Minibinder variants against universal stress protein F

The target was universal stress protein F: MYRKILVPVDLSRTAQMSKALNTAIDIAKHYNAKLCYIAVTNTNPSAAAHNPEELAKKLNTFAQEQGKLHGVATDSKVISTADTAVELDDRLLESIKETGADLVIMASHSPGTGDRLHILHSNGANIVRHSNVSVFVVRED

The starting binder was: MELEVIYDNEKIRIEAALEIPAVFLEIKGDKNAGKMQIGANRNPENGLIHLIIVFDGKVYDREVPADISEEELKEEIAKFVKEVLAQ

All structures and binding outcomes described here were predicted by computation, and none was measured experimentally.

The first step, H50F+V59L, altered two binder strands. His50 had touched target Met1 and hydrogen-bonded to Tyr2 and Tyr31, while Val59 lay against Asp26, Ile27 and His30 on a target helix. The variant was a poorer predicted binder, so the starting design remained the parent. Phe50 reached only target Met1, and Leu59 exchanged target Asp26 for Tyr31. Either larger side chain may have fitted less well.

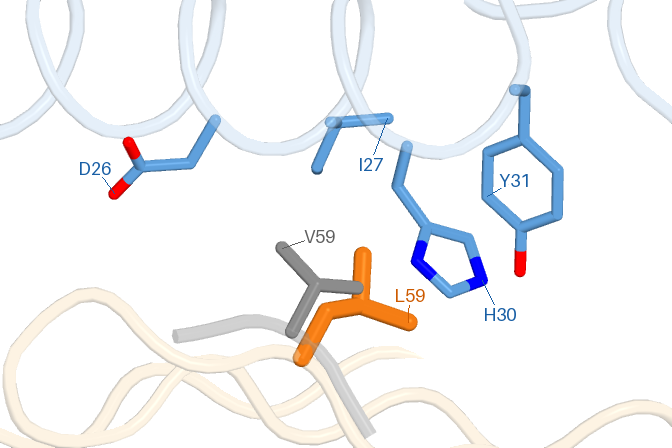
V59L beside target Asp26, Ile27, His30 and Tyr31, with the old side chain gray, the new one orange and target residues blue. Each close-up shows one of several predicted models, with close polar atoms joined by dashes; some don't hold up in repeat predictions, and the text doesn't count them.

I52M replaced a binder strand residue that rested on target Tyr2 and Phe136. This gave a better predicted binder, which became the parent. Met52 kept both contacts and added target Ile27 and Tyr31, and binder Val54 gained target Phe136. The longer, flexible side chain probably filled this hydrophobic patch more fully, outweighing hydrogen bonds lost nearby.

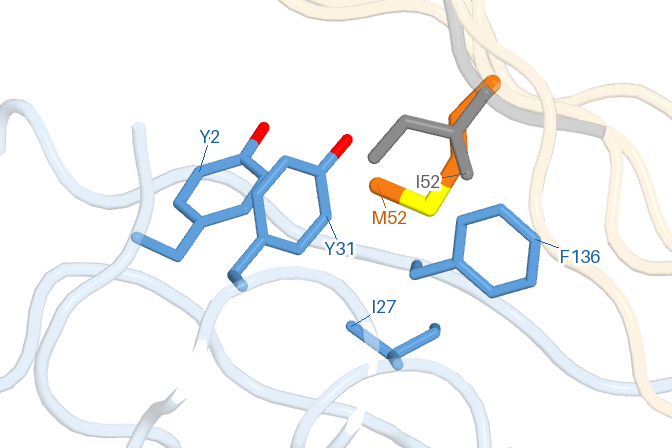
I52M among target Tyr2, Ile27, Tyr31 and Phe136.

In L25V+D61E, binder Leu25 had no persistent target contact, and Asp61 hydrogen-bonded to target Tyr31. The result was a better predicted binder, and both mutations were carried forward. Val25 stayed off the interface, while Glu61 bonded to target His30 and Tyr31 and lay against the tyrosine. Its extra reach may have helped, but an indirect effect of Val25 was also possible.

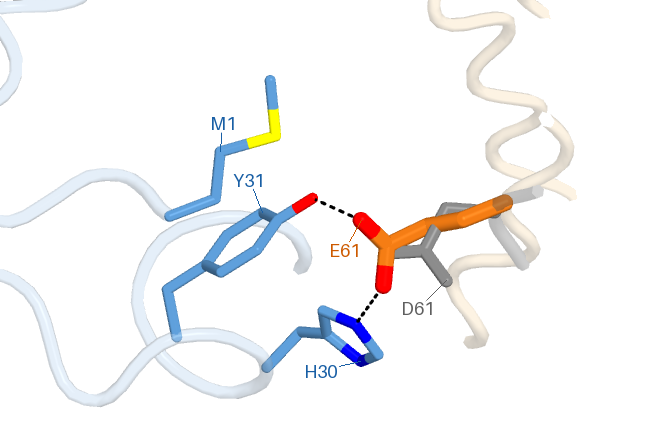
D61E with target Met1, His30 and Tyr31.

Binder Asn41, a strand residue that touched target Ser134 and hydrogen-bonded to the backbone of Val135, was changed in N41D. The variant was a much poorer predicted binder and was dropped. Asp41 bonded to target Tyr2 and Ser134 but lost the backbone bond. That bond likely needed the amide, which can donate a hydrogen bond where a carboxylate cannot.

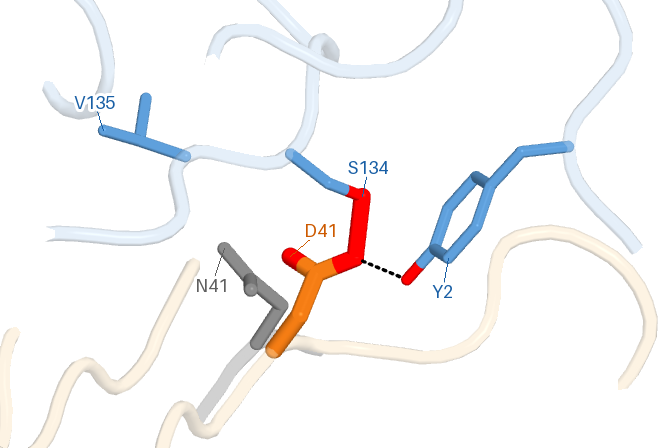
N41D with target Tyr2, Ser134 and Val135.

G34Y+N41Q lengthened the same amide and replaced binder Gly34, a loop residue whose backbone bonded to target Lys19. The pair made a poorer predicted binder than the parent. The binder shifted, and neither new residue held a lasting contact. Glutamine may have been too long for the bond to target Val135, although losing the glycine could also have mattered.

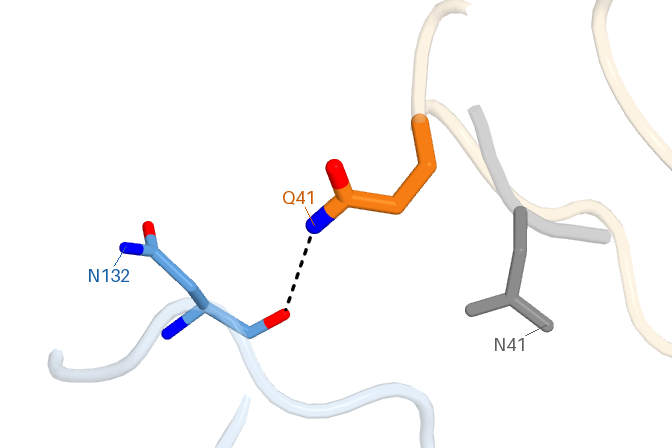
N41Q near target Asn132, with the old binder superimposed on the new pose.

G39I+E61H changed binder Gly39, which grazed target Phe136, and Glu61, the partner of target His30 and Tyr31. This was a far poorer predicted binder. Ile39 pressed against Phe136, His61 bonded only to His30, and in the altered pose binder Asn41 lost its bond to target Val135. Bulk at position 39 may have displaced the strand, but the mutations were not tested separately.

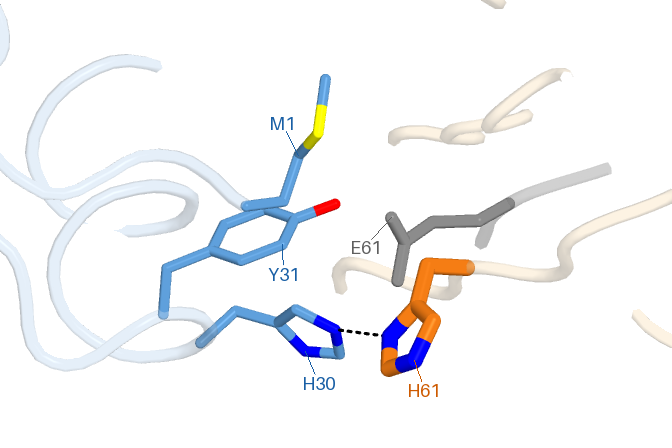
E61H with target Met1, His30 and Tyr31.

V59Q put a polar side chain where binder Val59 met target Asp26, Ile27 and His30. A much poorer predicted binder resulted. Gln59 bonded to the Asp26 backbone and still touched the other two, but binder Met52 lost target Tyr2 and binder Val54 lost target Asp26. A compact nonpolar residue apparently suited this helix face and preserved the neighboring packing.

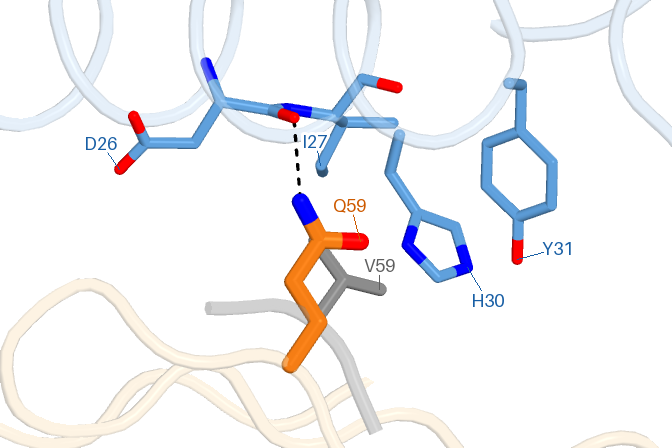
V59Q against target Asp26, Ile27, His30 and Tyr31.

H50I replaced binder His50, which in this parent touched only target Met1. The variant was a poorer predicted binder. Ile50 retained that contact, but the pose moved and binder Asn43 lost its own contact with Met1. Branching close to the backbone may have been awkward here.

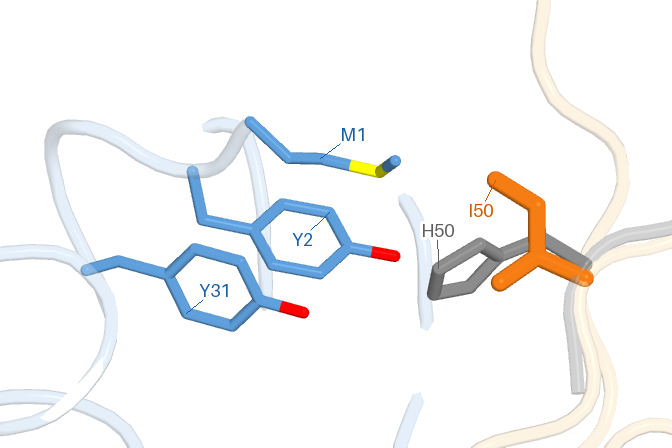
H50I with target Met1, Tyr2 and Tyr31.

E15L+N41E altered binder Glu15, which lay against target Leu117, and Asn41, at target Ser134 and Val135. Together they produced a far poorer predicted binder. In a shifted pose, Leu15 only brushed target Arg139, and Glu41 bonded to Ser134 but not to the Val135 backbone. The resemblance to N41D suggested the same cause, though Leu15 may have contributed.

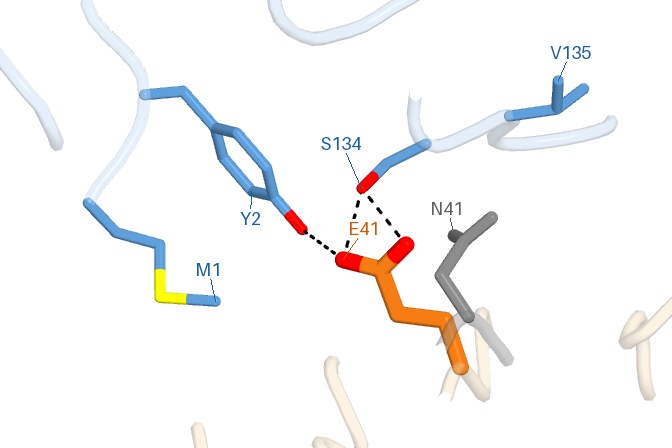
N41E with target Met1, Tyr2, Ser134 and Val135.

N43E+M52I changed binder Asn43, which touched target Met1, and Met52, which spanned target Tyr2, Ile27, Tyr31 and Phe136. The variant was a much poorer predicted binder. Glu43 made only glancing contacts, and Ile52 no longer reached Ile27 or Tyr31. This agreed with the earlier benefit of methionine, although the added charge may have deepened the loss.

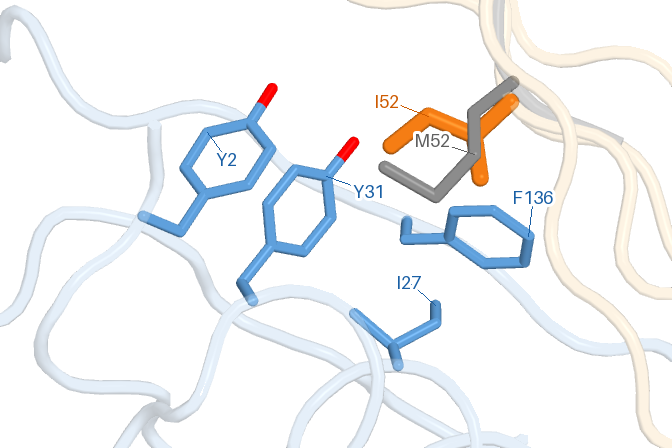
M52I among target Tyr2, Ile27, Tyr31 and Phe136.

With H50V, a smaller residue took the place of binder His50 against target Met1. It yielded a far poorer predicted binder. Val50 still touched Met1, while binder Val54 lost target Phe136. Valine shares isoleucine's branching, a possible cause, but the contacts did not explain the size of the decline.

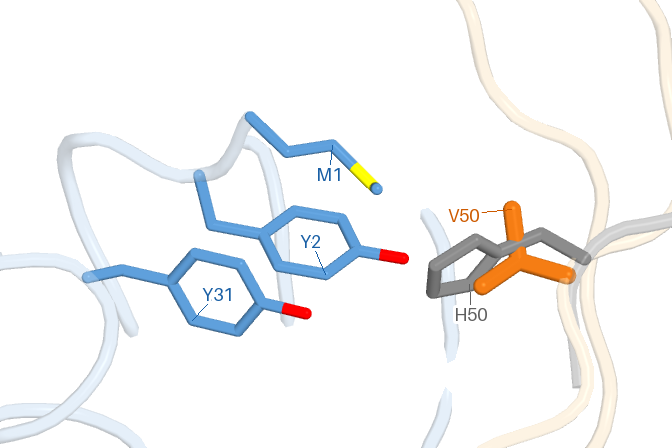
H50V with target Met1, Tyr2 and Tyr31.

F24A removed the ring of binder Phe24, a strand residue lying against target Arg139. The outcome was a poorer predicted binder. Ala24 had no stable contact, presumably because a methyl group could not reach the surface that the ring had covered.

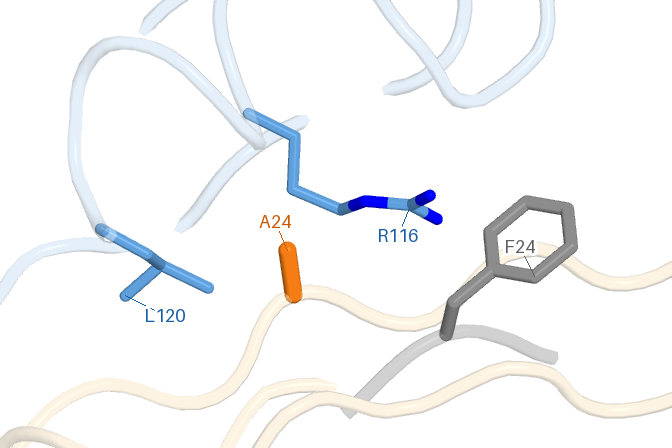
F24A near target Arg116 and Leu120, with the old binder superimposed on the new pose.

I20D+A22L changed binder Ile20, a loop residue on target Ala125 and Val128, and Ala22, a strand residue that skimmed target Leu117. The variant was a better predicted binder and became the parent. The pose shifted, leaving Asp20 without a steady partner and seating Leu22 against target Leu120, Ala125, Val128 and Arg129. Binder Glu26 also gained a salt bridge to target Arg139. Leucine plausibly covered this helical surface better than Ile20 had, but neither mutation was examined alone.

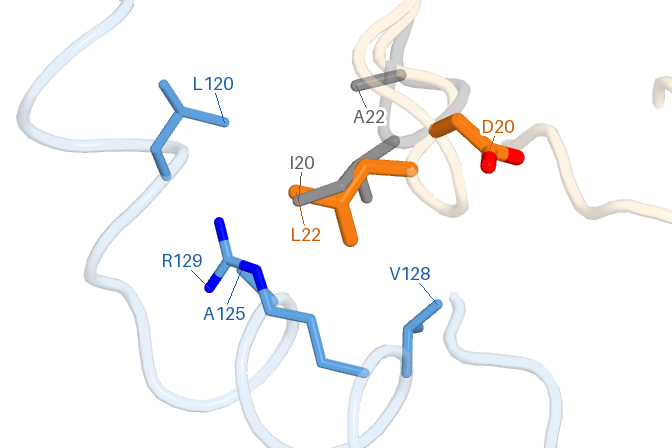
I20D+A22L with target Leu120, Ala125, Val128 and Arg129, the old binder superimposed on the new pose.

E61M removed the binder carboxylate that bonded to target His30 and Tyr31. This made a much poorer predicted binder. Met61 scarcely reached Tyr31, and as the binder moved, its Leu22 lost target Leu120 and Val128. Polar bonding at position 61 seemed to help hold the whole pose.

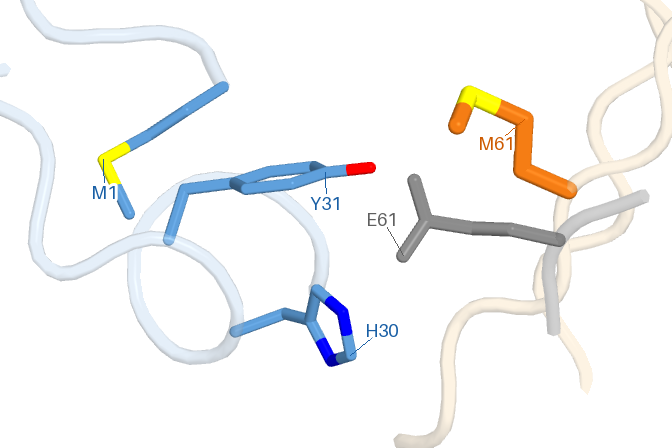
E61M with target Met1, His30 and Tyr31.

N41I+E61Y replaced both binder Asn41, bonded to the target Val135 backbone, and Glu61, bonded to target His30 and Tyr31. The combination was a far poorer predicted binder. Ile41 lay against target Tyr2, Ser134 and Phe136, Tyr61 only grazed target Tyr31, and the pose shifted. Added nonpolar contact apparently could not make up for the lost hydrogen bonds.

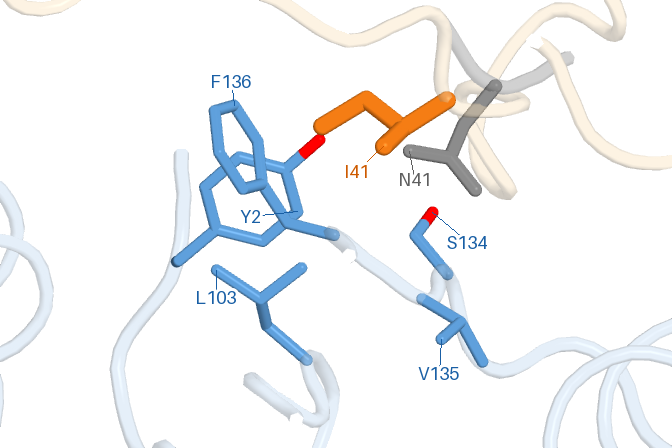
N41I with target Tyr2, Leu103, Ser134, Val135 and Phe136.

E61D shortened the binder acid facing target His30 and Tyr31. The variant was a comparable predicted binder, and the parent was retained. Asp61 bonded only to Tyr31, suggesting that an acid reaching this tyrosine was sufficient. It also cast doubt on glutamate as the source of the gain from L25V+D61E.

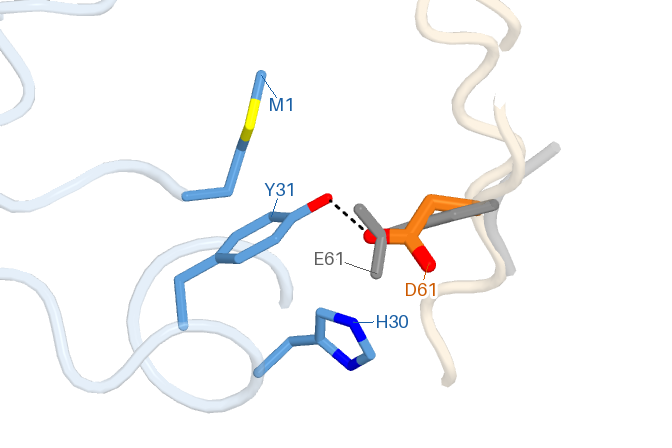
E61D with target Met1, His30 and Tyr31.

H50L placed leucine where binder His50 touched target Met1. It was about as good a predicted binder as the parent and was not carried forward. Leu50 contacted target Met1 and Tyr2, while binder Glu61 lost its bond to target His30. Leucine branches farther from the backbone than valine or isoleucine, so shape may have mattered more than polarity here.

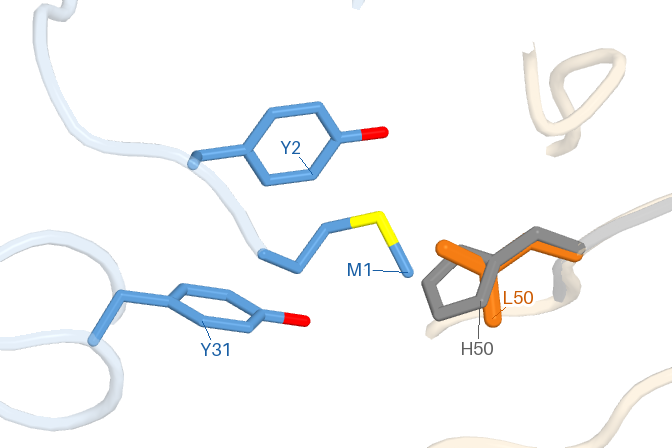
H50L with target Met1, Tyr2 and Tyr31.

The best design carried I20D+A22L+L25V+I52M+D61E and was a far better predicted binder than the start, with a confidently modelled interface. Its sequence was: MELEVIYDNEKIRIEAALEDPLVFVEIKGDKNAGKMQIGANRNPENGLIHLMIVFDGKVYEREVPADISEEELKEEIAKFVKEVLAQ

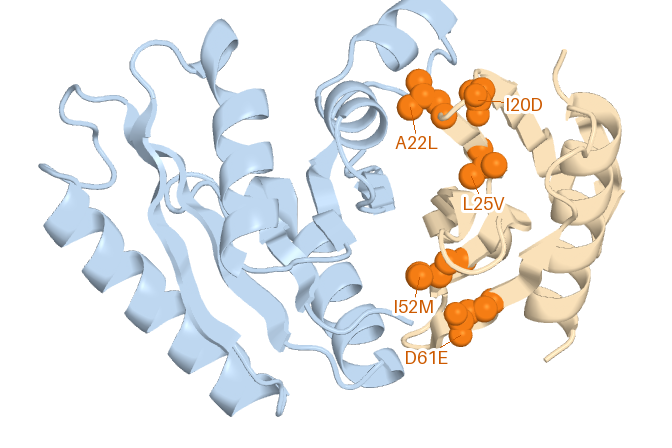
The final complex, with the target pale blue, the binder pale orange and side chains differing from the start as orange spheres.

Overall, the predictions favored nonpolar binder side chains sized to each site: methionine at 52 spanning target Tyr2, Ile27, Tyr31 and Phe136, compact valine at 59 beside Val54 on the target helix around Ile27, and a large ring at 24. Leucine at 22, introduced alongside Asp20, covered target Leu120, Ala125, Val128 and Arg129. The favored polar anchors were asparagine at 41, bonded to the target Val135 backbone, and either acid at 61, bonded to target Tyr31. Binder Gln37 and Glu26 engaged target Arg139, and binder Glu19 and Glu70 paired with target Arg116, though none of these was varied. The predictions favored keeping histidine or leucine at 50 and avoiding valine or isoleucine there, as well as avoiding replacements for Asn41, longer residues at 59, truncation at 24 and loss of the acid at 61.